Fitting a nanobody to the surface of YoeB

How do you cover a patch of protein that is greasy in some places and charged in others? That is the problem posed by this site on YoeB, a bacterial endoribonuclease. Its strands and loops put leucines, isoleucines and tyrosines beside glutamate, arginine and histidine, so a binder has to bury carbon without cutting polar groups off from their partners.

The target sequence is: MNKIFSDVAWQHYLYWQSEDKKILKKVNELLRDIDRNGNEGLGKPEPLKNELSGYWSRRITDVHRLIYSIDNDNIYIASCRGHY

The starting binder is a nanobody of 118 residues: EVQLVESGGGLVQPGGSLTLSCAASGSIGLIFTMAWYRQAPGKKRELVAGIKWFGATFYADSVKGRFTISRDNAKNSVYLQMNSLRAEDTAVYYCAVVTIDLTGERHWGQGTLVTVSS

This is the structural model for those sequences.
């Protein structure tokens, strides 16, 4: 699947690349798992509700989440740092 | 802080149409989702429609096929086209935005009244 980062998510990704490669590896593992398994699998995937319907959350750490949405061809990465 | 101003409410007959507008101002990073809610007297505020930053839309089942949400990124505005209006659509309609850079807090407008009556 194509990985489409919001501007904010791209800045988060670059932050992890420079500041904490263990977290970056976890983000990459989750993205690979989404590509393979959709909205099931690693990181306790949970659908978001209300106006966030269609977004999903996976745990990167206790305080960081990967917030994303998928369609047939794309993973839309909204955020990969902080907790919504 | 984001400020939201709704407009376009009014009185309309059943079967009629109305367009709501919401203009967002201020600066708080990425606007994750823009949405419309409504609240009828004595009822809970309910989600009507929303649009994500990448353009995907979603609707409550009760309005699918009748309402269309759209946005104008240049104006930071969201619109709700309401067609085939019914008495059950009578409510105060609220614009809401959710931002990514915070705890997912919603920012609300003051609301605009839509009355569907003969």
């Amino acid at each position: 699947m194509n990985k489409i980062f919001s501007d904010v998510a791209w800045q988060h990704y670059l932050y992890w690349q420079s500041e904490d490669k263990k977290i970056l590896k976890k983000v990459n593992e989750l993205l690979r798992d989404i590509d393979r398994n959709g909205n099931e699998g690693l990181g306790k995937p949970e659908p978001l509700k209300n106006e966030l319907s269609g977004y999903w959350s996976r745990r990167i750490t206790d305080v960081h989440r990967l917030i994303y949405s998928i369609d047939n061809d794309n993973i839309y990465i909204a955020s990969c740092r902080g907790h919504y | 802080e984001v400020q939201l101003v709704e407009s376009g409410g009014g009185l309309v007959q059943p079967g009629g149409s109305l367009t709501l507008s919401c203009a967002a101002s201020g600066s708080i990073g990425l606007i994750f989702t823009m949405a419309w809610y409504r609240q009828a007297p004595g009822k809970k505020r309910e989600l009507v429609a929303g649009i994500k930053w990448f353009g995907a839309t979603f609707y409550a089942d009760s309005v699918k096929g009748r309402f269309t949400i759209s946005r104008d990124n240049a104006k930071n505005s969201v619109y709700l086209q309401m067609n085939s209006l019914r008495a059950e659509d009578t409510a105060v309609y609220y614009c809401a935005v959710v931002t990514i850079d915070l705890t997912g807090e919603r920012h609300w407008g003051q609301g605009t009244l839509v009355t569907v009556s003969s």

Every structure and binding outcome here is computed, and none is measured. Each step makes a swap in the parent sequence, meaning the best design so far, and only improvements carry forward. Residues are numbered sequentially along each chain, not by an antibody scheme, and CDR1, CDR2 and CDR3 are the nanobody's binding loops.

Compared with the starting design, does L102N improve binding? No, predicted binding is on a par. A greasy CDR3 leucine becomes a polar asparagine, but neither version can be placed reliably on YoeB, so there are no contacts to interpret.

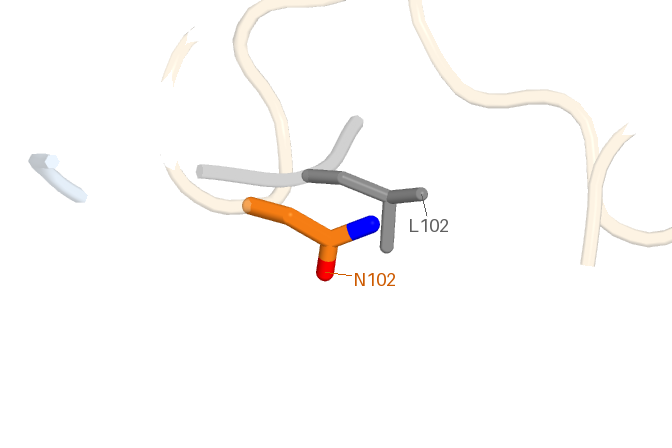
L102N, with the old side chain in gray and the new in orange; target residues, blue in the close-ups, are too distant to appear here. Throughout, dashed lines are the polar contacts of just the one model drawn; only those that persist from model to model count as bonds in the text.

Is W53H predicted to be the better binder? No, it is predicted to be worse. Histidine gives CDR2 a smaller, more polar ring than tryptophan. Lost packing surface could be the reason, though the binding geometry is too uncertain to say.

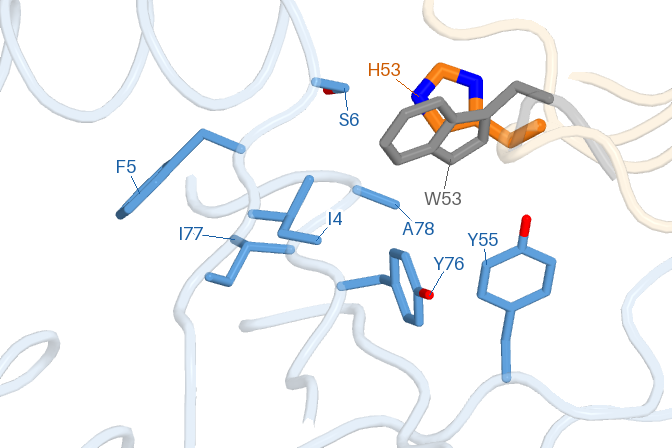
W53H, with target residues including Ser6, Tyr55, Tyr76 and Ala78.

Does L102I leave binding better or worse? Neither, as the two look about equal in the prediction. The branched isoleucine in CDR3 rests against the target's His83 and Tyr84, but those contacts bring no clear advantage, and leucine stays.

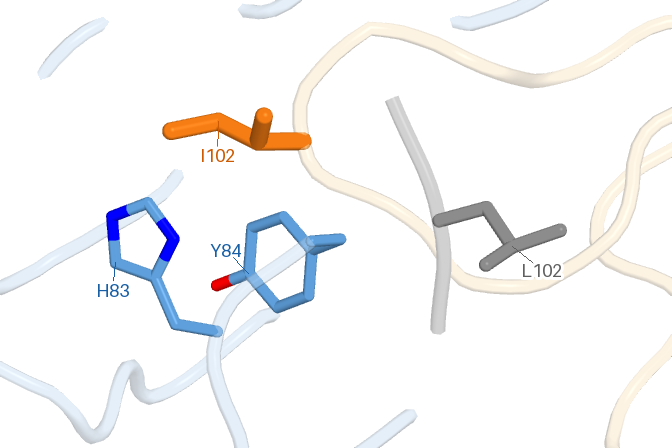
L102I beside target His83 and Tyr84, with the old binder laid onto the new pose.

If the budget covers only variants that improve binding, does G104N qualify? It doesn't, because predicted binding is flat. The swap gives a flexible CDR3 glycine a small polar side chain, and the nanobody's placement remains unsettled.

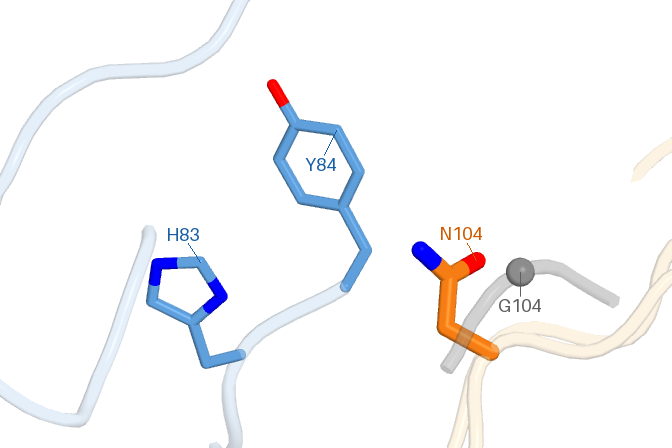
G104N, shown with target His83 and Tyr84.

Before W53F goes on the order sheet, does it hurt binding? Yes, modelled binding suffers. Phenylalanine keeps this CDR2 position aromatic and nonpolar, which hints that tryptophan's size or ring NH matters. No dependable pose is available to check that idea.

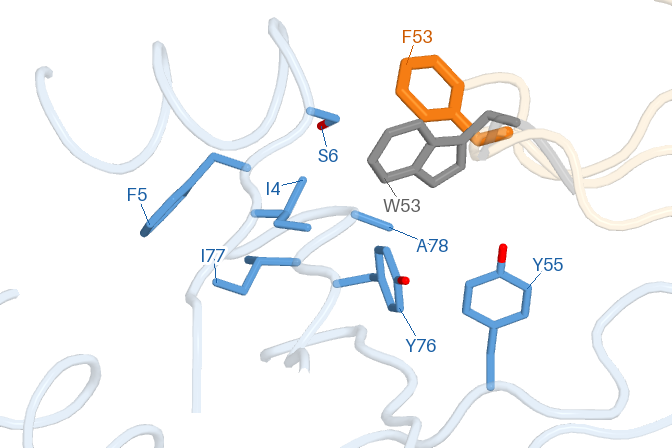
W53F among target residues including Phe5, Ser6, Tyr55 and Tyr76.

Does F54M improve on the parent sequence? No, predicted binding declines. Methionine is hydrophobic but flexible, so this CDR2 position may prefer a rigid, flat ring. With the docking unresolved, that inference rests on chemistry alone.

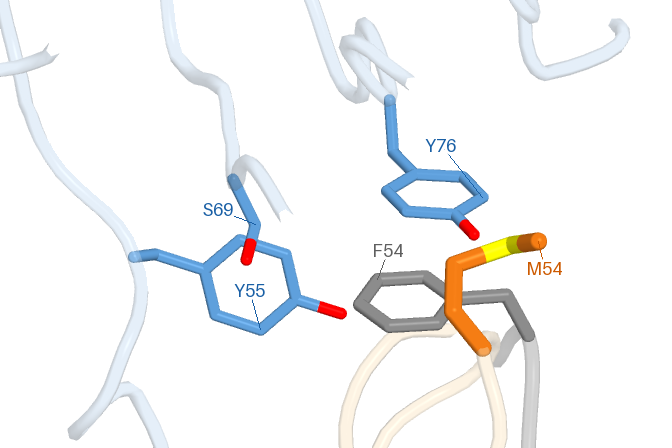
F54M, with target Tyr55, Ser69 and Tyr76.

Is the G104K variant expected to bind better? No, it is predicted to be comparable. The new CDR3 lysine lies against the target's Leu52, presumably using the carbon stretch of its side chain, but the contact yields no clear gain.

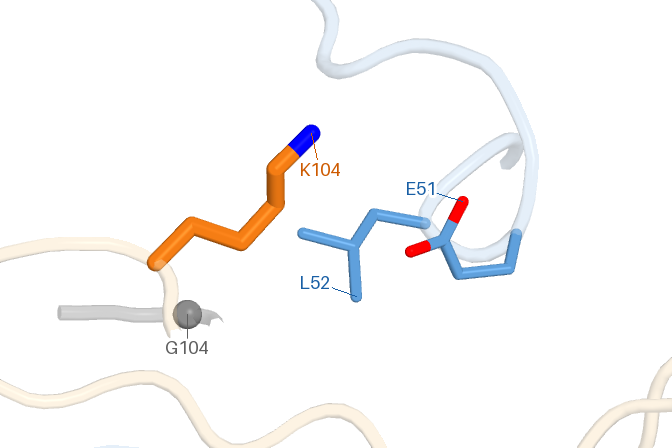
G104K near target Glu51 and Leu52.

Is binding better or worse with K52F? Worse, by prediction. CDR2 trades a slender, positively charged lysine for a bulky ring. Either charge or shape could matter, and neither version docks clearly enough to separate them.

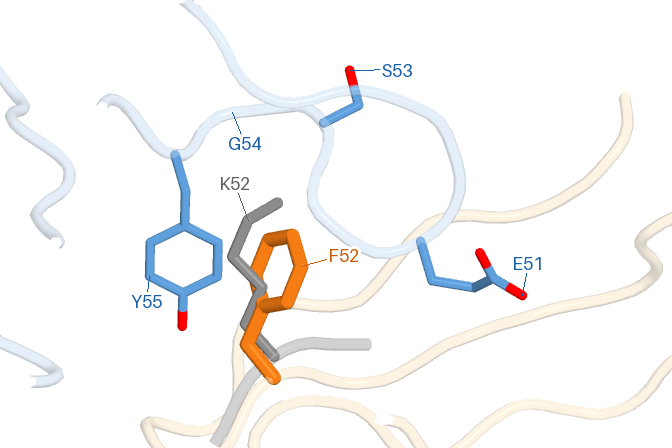
K52F, with target Glu51, Ser53, Gly54 and Tyr55.

Does F32L earn a place in a budget reserved for improvements? It does: predicted binding goes up, and this variant becomes the parent sequence. The phenylalanine version has no reliable placement, whereas the new CDR1 leucine nestles against the target's Leu52 and Tyr55, and its backbone hydrogen-bonds to that tyrosine. The smaller side chain may fit where the ring cannot, letting the backbone come close.

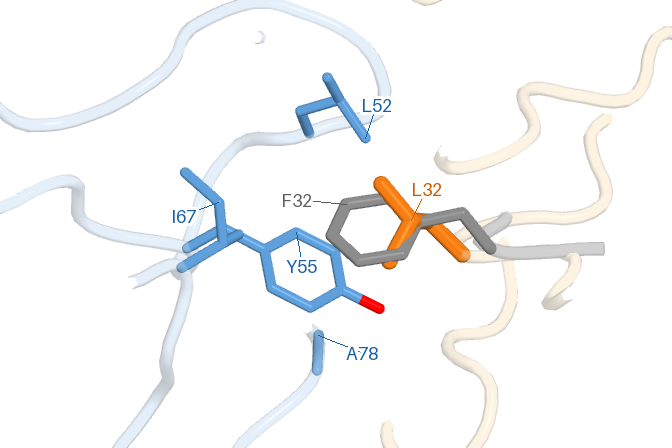
F32L, with target Leu52, Tyr55, Ile67 and Ala78.

Would ordering F58L cost any binding? No, it is predicted to help, and it joins F32L in the parent sequence. Phe58 in the binder's CDR2 presses against the target's Glu51, while leucine only grazes Glu51 and Ser53. Less contact does not by itself explain a gain, though removing a large ring may ease crowding around the glutamate.

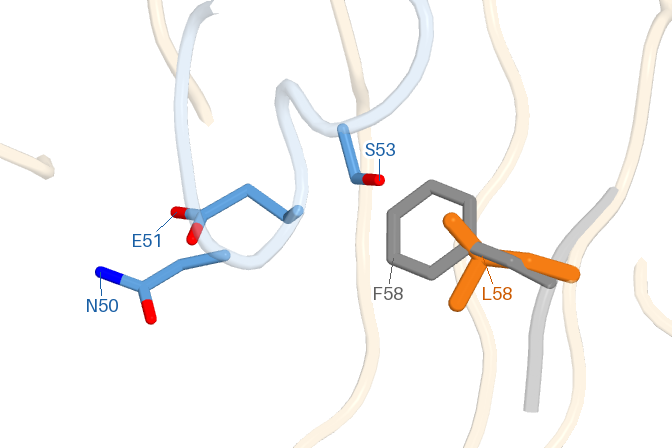
F58L beside target Asn50, Glu51 and Ser53.

Against this new parent sequence, does T103N improve binding? No, computed binding is on a par. The CDR3 threonine only brushes the target's Tyr84, and asparagine only brushes His83. This position seems to sit at the edge of the interface.

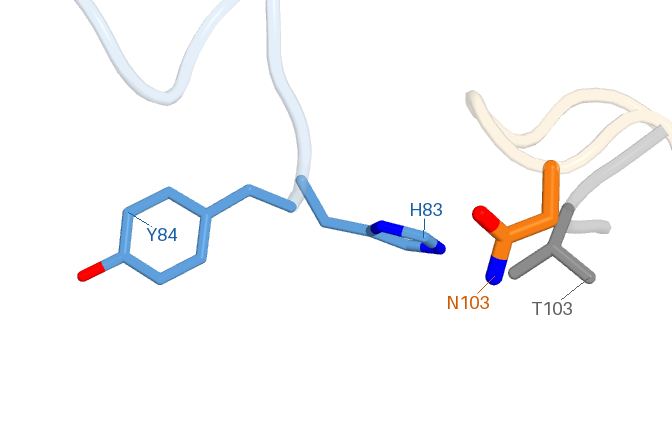
T103N, with target His83 and Tyr84.

Is F54H predicted to make a better binder? No, a worse one. The binder's Phe54 lies against the target's Tyr55, Ser69 and Tyr76, and histidine keeps only the Tyr76 contact. A smaller, more polar ring apparently cannot span the two tyrosines.

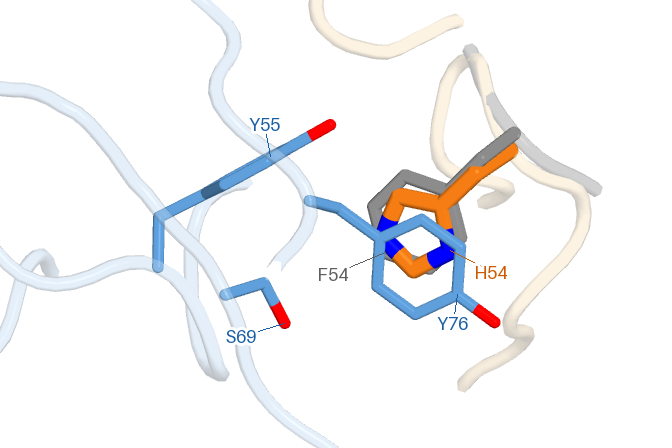
F54H, shown with target Tyr55, Ser69 and Tyr76.

Does T103V move binding up or down? Neither, since predicted binding is about equal. Valine replaces threonine's hydroxyl with a methyl, and the faint touch on the target's Tyr84 gives way to no consistent contact. That again suggests the side chain contributes little.

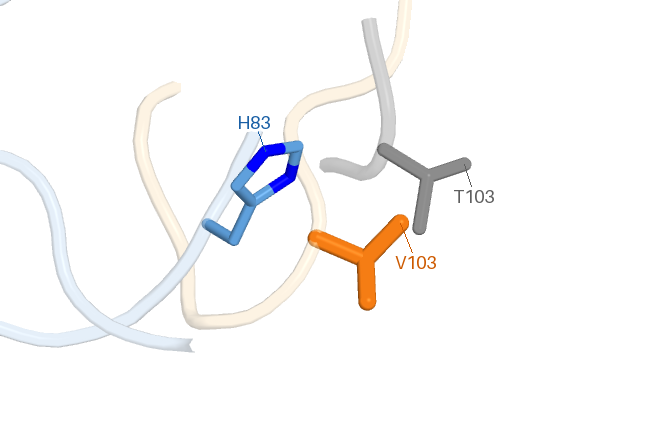
T103V near target His83, with the old binder overlaid on the new pose.

Does T33N qualify as an improvement worth paying for? It doesn't, as predicted binding goes down. Thr33 in CDR1 sits against the target's Glu51, while asparagine forms hydrogen bonds to the Glu51 backbone and to Tyr55. Elsewhere, the binder's Trp53 gains contact with target Phe5 and Ile77, but framework residues Tyr37 and Leu47 lose their packing against Glu51, and the binder's Lys52 loses its contact with target Gly54. The new bonds seem to come at the price of a poorer overall fit.

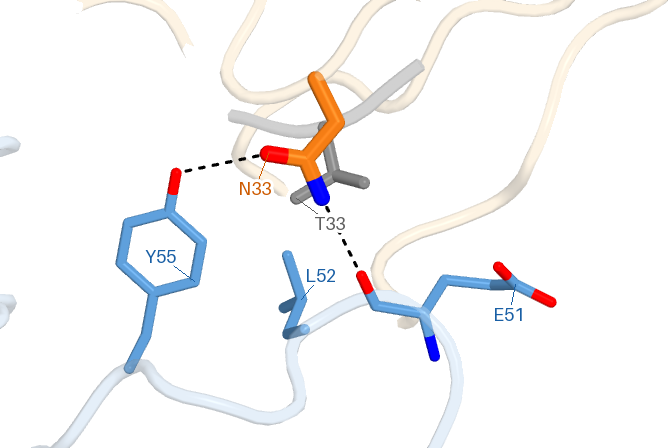
T33N, with target Glu51, Leu52 and Tyr55.

With F32L/F58L in place, does W53F hurt? Yes, predicted binding suffers here too. The binder's Trp53 touches the target's Ser6, Tyr55, Tyr76 and Ala78. Phenylalanine loses Tyr76, and although its backbone gains a hydrogen bond to Tyr55, that appears not to make up for the smaller ring.

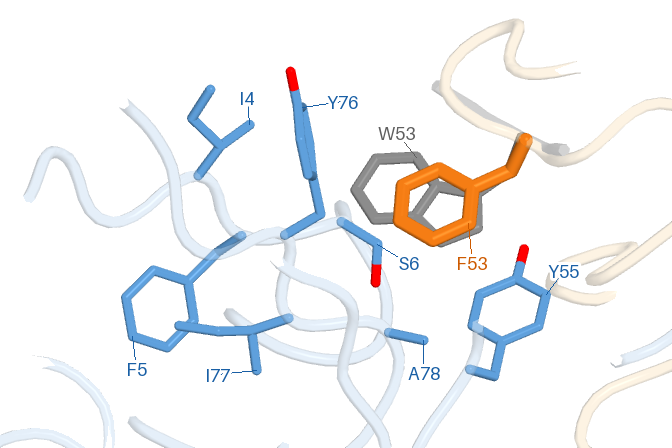
W53F, with target residues including Ser6, Tyr55, Tyr76 and Ala78.

Does I100E bind better than the parent sequence? No, the two are predicted to be level. Ile100 in CDR3 contacts the target's Ile67 and Ser79, while glutamate leans on Val8 in a target helix. One contact may compensate for the others, and isoleucine is kept.

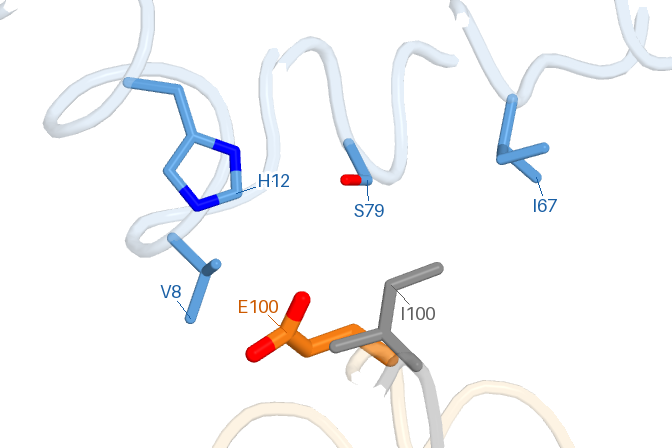
I100E, with target Val8, His12, Ile67 and Ser79.

Is G104I predicted to be the better binder? Yes, better by a large margin, and the swap is carried forward. Glycine makes no lasting contact, whereas isoleucine reaches both Leu52 and Tyr84 on the target. Nearby, the binder's Leu102 gains packing against target Arg81 and a backbone-to-backbone hydrogen bond with His83. Some packing is lost, between binder Trp53 and target Ala78 and between binder Arg106 and target Glu51.

A branched hydrophobic side chain plausibly bridges two target loops and steadies CDR3. Asparagine and lysine bring no predicted gain at this position, which fits that reading, although both swaps are made in the starting design and the comparison is imperfect.

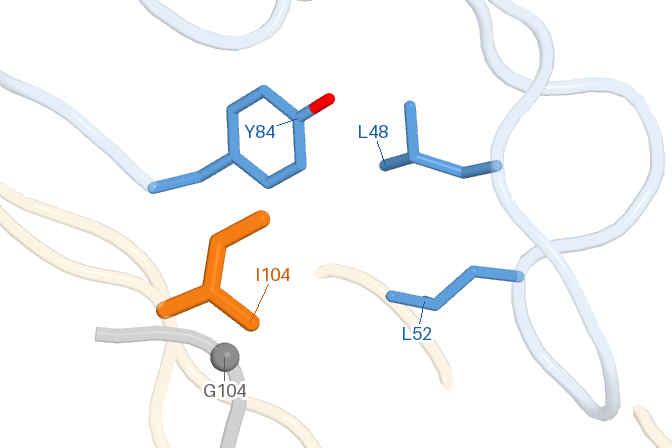
G104I beside target Leu48, Leu52 and Tyr84, with the old binder laid onto the new pose.

Does F54E leave binding better or worse than the parent sequence? Worse, in the prediction. Glutamate still touches the target's Tyr55 and Tyr76 and adds hydrogen bonds to Tyr55 and Ser69. Elsewhere, binder Leu58 gains packing against target Glu51, while binder Ile104 slips off target Leu52. Partly burying a charge probably costs more than the bonds repay, and like methionine and histidine, glutamate lacks phenylalanine's nonpolar ring.

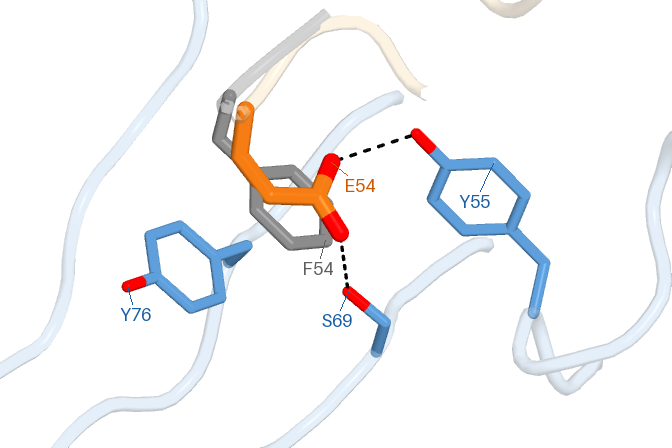
F54E, with target Tyr55, Ser69 and Tyr76.

The best design in the series is F32L/F58L/G104I, which has a confidently modelled interface and is predicted to bind far better than the start. Its sequence is: EVQLVESGGGLVQPGGSLTLSCAASGSIGLILTMAWYRQAPGKKRELVAGIKWFGATLYADSVKGRFTISRDNAKNSVYLQMNSLRAEDTAVYYCAVVTIDLTIERHWGQGTLVTVSS

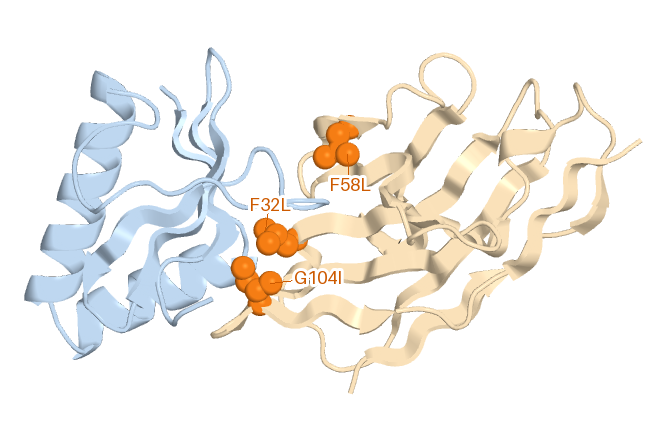
The whole final complex, with YoeB in pale blue, the nanobody in pale orange and the side chains of F32L/F58L/G104I as orange spheres.

So what does YoeB want from a binder? The predictions favor well-fitted hydrophobic cover for the target's Leu52, Tyr55, Tyr76 and Tyr84. On the binder, that means leucine at 32 and isoleucine at 104, both touching target Leu52, along with a large tryptophan at 53 and a nonpolar phenylalanine at 54 across Tyr55 and Tyr76. Leucine is preferred to phenylalanine at 58, while 100 and 103 tolerate the swaps tried, as does 102 in the starting design.

The favored model also gives polar groups partners. Target Glu51 takes a hydrogen bond from binder Tyr37 and a salt bridge from Arg106, and target His12 bonds to binder Asp101, though no step tests those three binder residues. The binder's Lys52 bonds to the backbone of target Ser53, and its Thr33 fits against Glu51. The predictions argue against phenylalanine at binder position 52, asparagine at 33, smaller rings at 53, and flexible or polar replacements at 54, even when a swap adds a hydrogen bond.